# A Helical Minibinder Against a Blue Copper Domain Protein

The starting design was a 91-residue minibinder that laid three helices against a blue (type 1) copper domain-containing protein from Alphaproteobacteria.

Target sequence: MSCLKILMSTLNGRAIMHTDFNRRQTLVAIAAGMAALGLNVIARPARAGAAAKVSMNDELKFTPATITVHVGDAVEWHNASQLVHTVTADPALAATSSSTQLPAGATPFNSGNLQPGGTFRHIFTTSGTYKYFCIPHEAAGMTGEVVVVA

Starting design: MRRFKRRVRREFKKAMKEFRRAFKKVAKRLLRRHPRLGRILVRAVIAAMQKAQRSFQRFMRDPRNPNNRQLLQMFLEGGESLLAFMRRMVR

Folding the sequences together gives this model.
Amino acid sequence: MSCLKILMSTLNGRAIMHTDFNRRQTLVAIAAGMAALGLNVIARPARAGAAAKVSMNDELKFTPATITVHVGDAVEWHNASQLVHTVTADPALAATSSSTQLPAGATPFNSGNLQPGGTFRHIFTTSGTYKYFCIPHEAAGMTGEVVVVA
Amino acid sequence: MRRFKRRVRREFKKAMKEFRRAFKKVAKRLLRRHPRLGRILVRAVIAAMQKAQRSFQRFMRDPRNPNNRQLLQMFLEGGESLLAFMRRMVR
Repeated sequence: MSCLKILMSTLNGRAIMHTDFNRRQTLVAIAAGMAALGLNVIARPARAGAAAKVSMNDELKFTPATITVHVGDAVEWHNASQLVHTVTADPALAATSSSTQLPAGATPFNSGNLQPGGTFRHIFTTSGTYKYFCIPHEAAGMTGEVVVVA
Repeated sequence: MRRFKRRVRREFKKAMKEFRRAFKKVAKRLLRRHPRLGRILVRAVIAAMQKAQRSFQRFMRDPRNPNNRQLLQMFLEGGESLLAFMRRMVR
């Protein structure tokens, strides 16, 4: 058993439930996105079933690095890599202030660790520019941007 | 709490030592076989070790804050994923 597995077990040993960070965080984000798509009445027509797509790759990049969507649109991130990635827009979790930015009134979000093939969906309800990053790869410059227009 | 912190500190030091040893073995080969990707991943691992150390210190100052534990776990898993990928690229 590797030293990392022992450490992770020790850190989780205080939790009642052994949880998969990536799956748990992904499920919460999907549920919130589903609620915004299905249960929140959005004043403008949303494109049914369509989400703007961003991939995460083995070169530690979000592709495309910048996308523009309208208020009420969803963005879906897909981990097309063999690495663990996150989609994180939360100043409390960034090491460098330039890695993330939220418009006034917007709620921070964090996908958690996304395993290879994992997805994360988020619906943008506040206009402005969102800068986001990958937690483990922030220092390698793994950042992206969503511009949300009315 | 003191006993838990002591155990976590010991295990973190062992995990980082093991990780550094494995990284040194694979980094040379990766840079030779895949120079462009290797430079990206080697830089990422070096940065990840520095951030894991900082994240560890943050966790130890306030281990009851769930954000501190979550952040540390995310860095540790991310680093292991990088190393595992580097090993596959040089097999």

The binder's first helix ran along the target's N-terminal helix, from C3 to R14. Its second reached target L60, A95 and E138, while its third touched both the N-terminal helix and the loops bearing V84, N113 and I135. All structures and effects described here came from computational prediction, and none was confirmed by experiment. Each mutant was built on the working design, the best one so far, and compared with it.

## The end of the third helix and its surroundings

The first mutation was R to K at position 88, where the arginine hydrogen-bonded to both the side chain and backbone of target Q82. Predicted binding was essentially unchanged, and the starting design stayed in place. Lysine kept only the side-chain bond, suggesting that the backbone bond was dispensable.

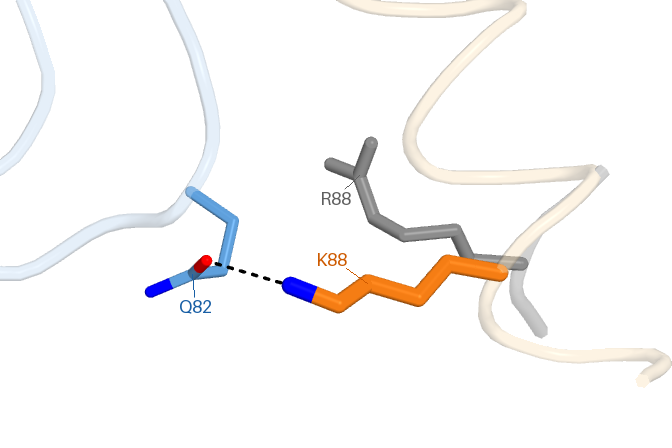
R to K at position 88 beside target Q82, with the old side chain gray, the new one orange and target residues blue. In every panel, a dashed line is a polar contact in that particular model; the description keeps to bonds found in a majority of the models.

The next mutant combined E to K at position 18 with L to H at position 82. The glutamate had touched target C3 and hydrogen-bonded to its backbone; the leucine had rested on target L83 and H137. The calculation was indifferent, and neither mutation was kept. Lysine all but lost C3, whereas histidine retained both neighbors and added a hydrogen bond to H137. Loss and gain may have canceled, or both may have been minor.

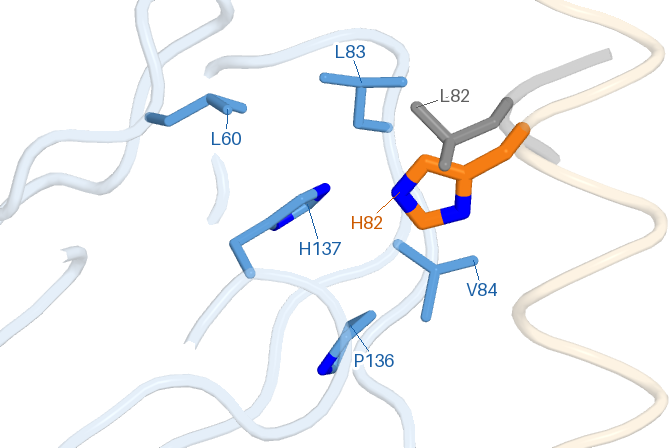
L to H at position 82, with target L83, V84, P136 and H137.

I to Y at position 40 was then paired with L to V at position 82, replacing residues that lay against target L60 and against L83 and H137, respectively. This mutant was predicted to diminish binding and was dropped. Tyrosine extended its reach to target E59 and A140, but the shorter valine lost L83. Either the added bulk or the lost packing could have been responsible.

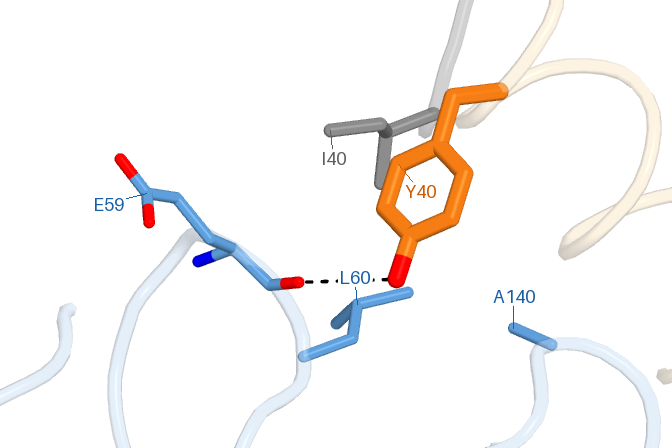
I to Y at position 40, with target E59, L60 and A140.

## The middle of the third helix

Binder E77 hydrogen-bonded to target N113 and Q115. Changing E to I at position 77 made no appreciable difference to the calculation and was not adopted. Isoleucine gave up those bonds and leaned on target M8, so a nonpolar contact may have compensated for the polar ones.

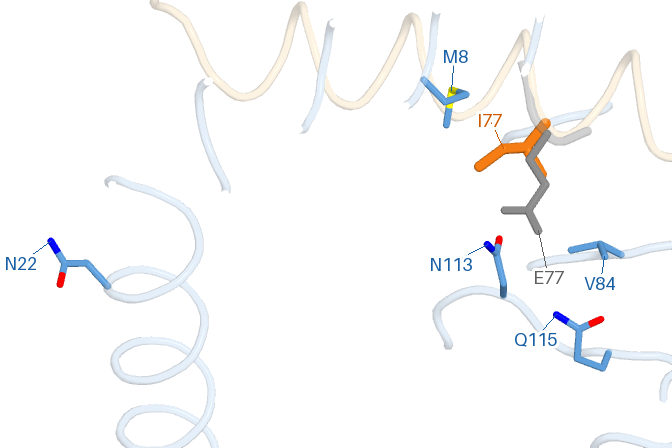
E to I at position 77, with target M8, V84, N113 and Q115.

E to M at position 77 removed the same hydrogen-bonding glutamate. The calculation disfavored this mutant, which was set aside. No reliable pose emerged, leaving the cause uncertain, but hydrophobicity alone evidently did not suffice: flexible methionine may have fitted less well than compact, branched isoleucine.

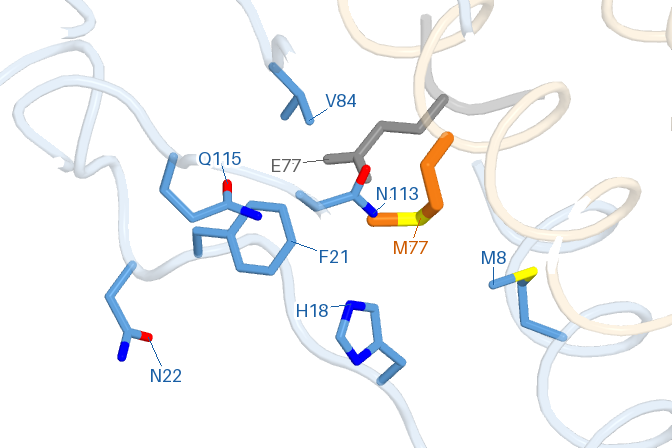
E to M at position 77, with target residues including M8, V84, N113 and Q115.

L to K at position 72 replaced a leucine that sat against target L11. Predicted binding was greatly diminished, so leucine stayed. The mutant could not be placed with confidence; plausibly, a charge was costly where two nonpolar side chains had met.

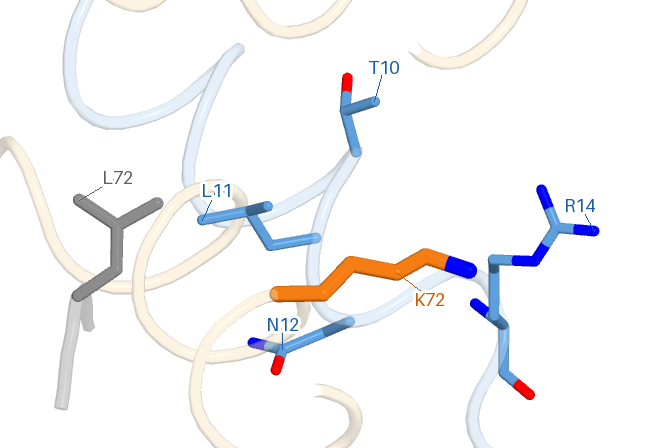
L to K at position 72, laid onto the earlier design's pose, with target T10, L11, N12 and R14.

## The second helix and the interface margins

Binder L37 only grazed target D58 and E59. With L to W at position 37, predicted binding held level and the working design stood. Even tryptophan merely brushed E59 and L60, apparently finding no pocket to fill.

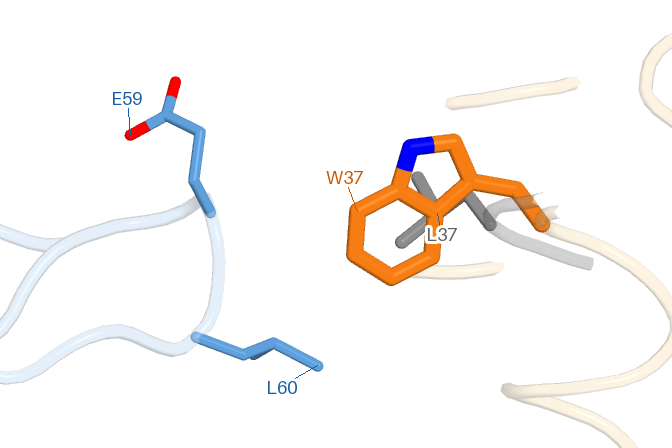
L to W at position 37, with the old binder laid onto the new pose beside target E59 and L60.

L to K at position 37 put a positive charge in place of the same glancing leucine. The calculation showed no preference, and the mutation was not retained. Despite the nearby acidic residues, lysine made no lasting target contact, suggesting that this position was too peripheral to matter.

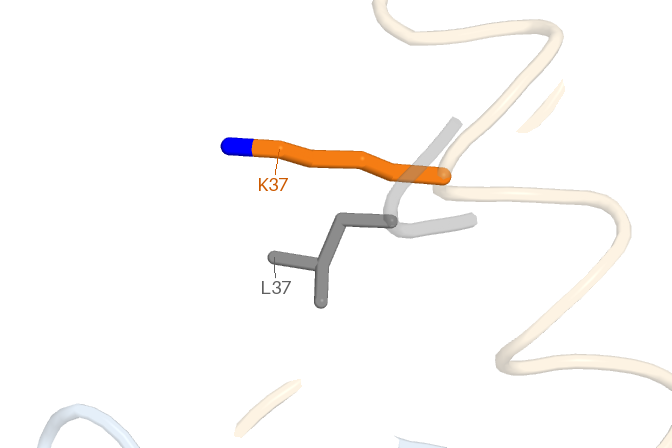
L to K at position 37, with the old binder laid onto the new pose and no target residue near enough to draw.

K to E at position 51 reversed the charge of a residue that touched target A95 and formed a salt bridge with E138. The mutation was predicted to boost binding and entered the working design. Glutamate only skimmed A95 and A139, while contacts appeared elsewhere, including binder I40 with target E59 and binder M74 with target T86. The local contacts did not explain the gain, though losing the lysine may have let the binder settle differently.

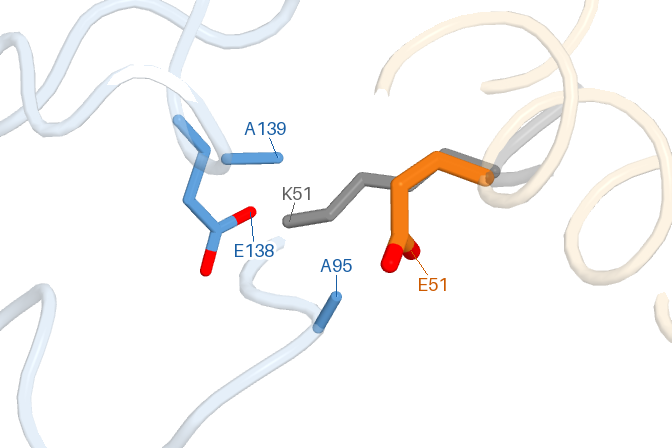
K to E at position 51, with target A95, E138 and A139.

R to N at position 88 shortened the side chain that hydrogen-bonded to target Q82. It was disfavored by the calculation and discarded. Asparagine had no persistent target contact. Since lysine had been tolerated, the position probably needed length, positive charge or both.

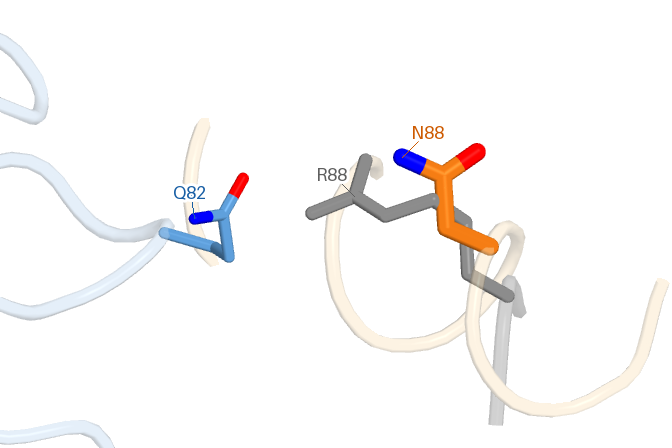
R to N at position 88, with target Q82.

E to F at position 51 came together with Q to R at position 70. Both old residues had been marginal, the glutamate near target A95 and A139 and the glutamine near N110. The pair left predicted binding about the same and was not carried forward. Phenylalanine lay against A95, E138 and A139, while arginine scarcely reached target G112. The extra contact brought no net benefit in this combination.

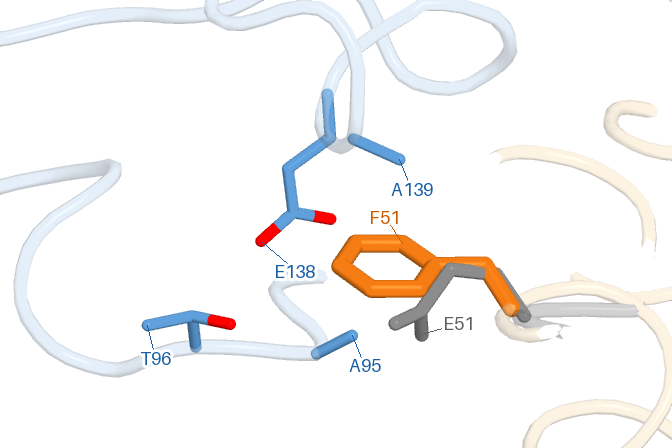
E to F at position 51, with target A95, T96, E138 and A139.

## Facing the target's N-terminal helix and loops

L to N at position 72 exchanged the leucine against target L11 for a neutral polar residue of similar size. The calculation strongly disfavored it, and leucine again remained. No trustworthy pose was obtained. Together with the lysine result, this pointed to the loss of nonpolar packing, rather than charge alone, as the likely problem.

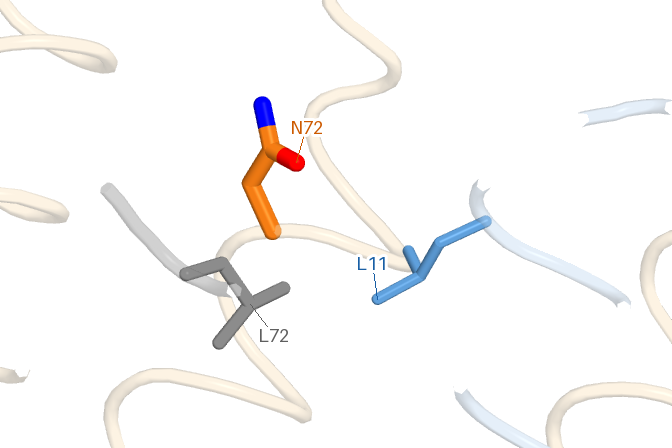
L to N at position 72, laid onto the earlier design's pose, with target L11.

Binder A48 hardly reached target P136. A to V at position 48 was favored by the calculation and joined E51 in the working design. Valine made firm contact with the proline ring, its additional methyl groups presumably closing a small nonpolar gap.

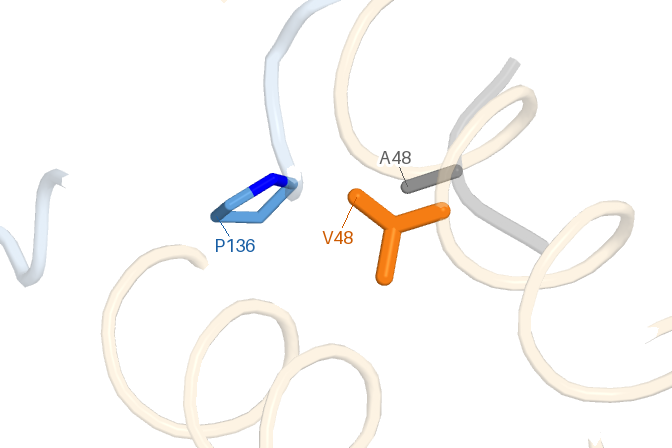
A to V at position 48, with target P136.

Another mutant carried A to V at position 15 and F to Y at position 75. The alanine had touched target C3, and the phenylalanine had covered target I135 and P136. Together they were predicted to boost binding, and both were kept. Valine reached L4 and L7 as well as C3, while tyrosine preserved the ring's contacts. Elsewhere, binder L71 gained target L93, and binder E18 lost its hydrogen bond to C3. Fuller packing at position 15 was a plausible cause, but neither mutation was tested alone.

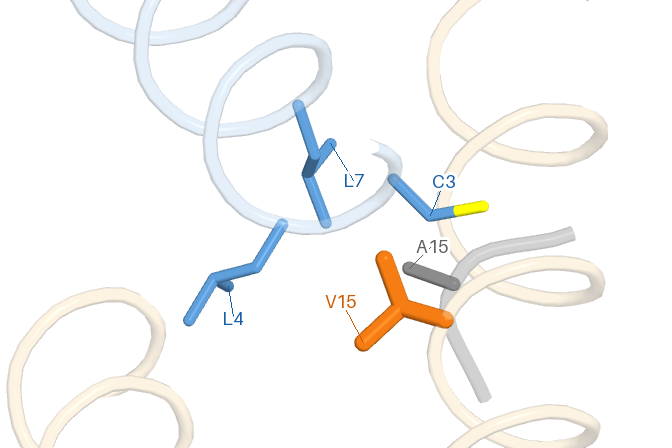
A to V at position 15, with target C3, L4 and L7.

M to A at position 74 was next combined with E to I at position 77. The methionine had spanned target T86, G112, N113 and I135, and the glutamate had bonded to N113 and Q115. The calculation favored the pair, which became part of the working design. Alanine retained only I135, while isoleucine nestled among target M8, V84 and N113. Isoleucine had been neutral earlier, with only M8 as a partner, so the smaller neighbor may have given it room, although the intervening mutations could also have contributed.

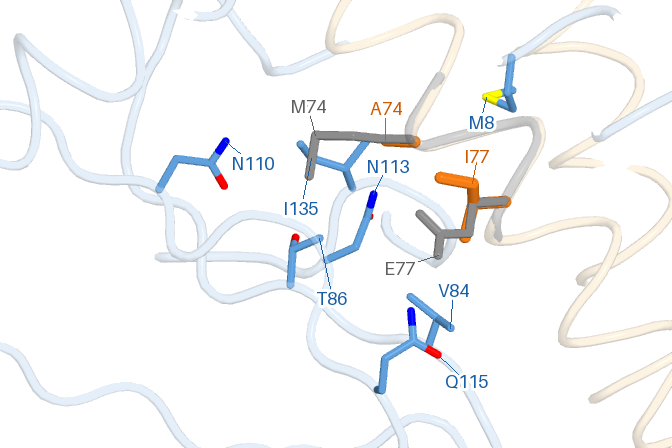
M to A at position 74 and E to I at position 77, with target residues including M8, V84, N113 and I135.

E to L at position 11 and K to A at position 14 removed charged residues lying against target I6 and L7 and against C3, respectively. Predicted binding neither rose nor fell appreciably, and the working design was retained. The replacements touched the same partners, suggesting that the hydrocarbon portions of the original side chains had already supplied adequate packing.

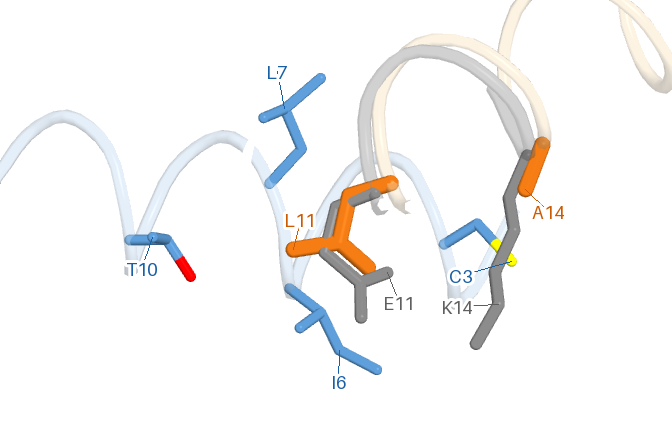
E to L at position 11 and K to A at position 14, with target C3, I6, L7 and T10.

## The interface as a whole

The best design carried V15, V48, E51, A74, Y75 and I77. It had a confidently modelled interface and was strongly favored over the start by the calculation.

Final design: MRRFKRRVRREFKKVMKEFRRAFKKVAKRLLRRHPRLGRILVRAVIAVMQEAQRSFQRFMRDPRNPNNRQLLQAYLIGGESLLAFMRRMVR

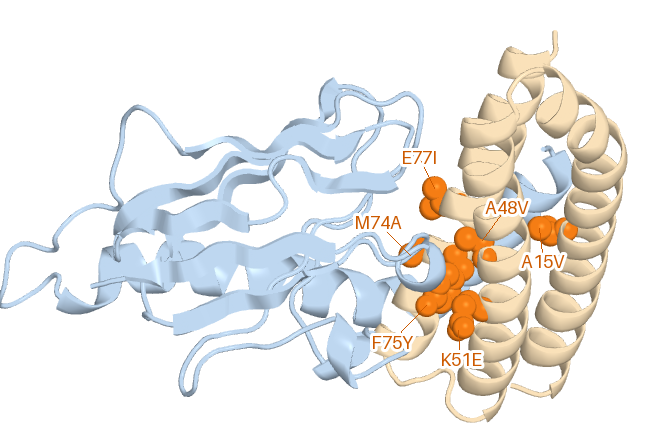
The final complex, with the target pale blue, the binder pale orange and side chains that differ from the start as orange spheres.

The predictions favored nonpolar coverage of two target surfaces. Along the N-terminal helix, binder L72 against target L11 was the most sensitive position tested, supported by V15 and the unvaried L76 against target L4 and L7. Over the loops, the preferred arrangement placed valine at binder position 48 against target P136, an aromatic ring at 75 over I135 and P136, and a small residue at 74 beside an isoleucine at 77 that bridged target M8 and V84.

At the margins, the calculation preferred a long, basic residue at binder position 88 for target Q82, and glutamate over lysine at 51 despite the forfeited salt bridge. Position 37 was permissive, as were 11 and 14 when changed together. The predictions argued against polar or charged residues at 72, methionine at 77 alongside M74, asparagine at 88, and tyrosine at 40 combined with valine at 82.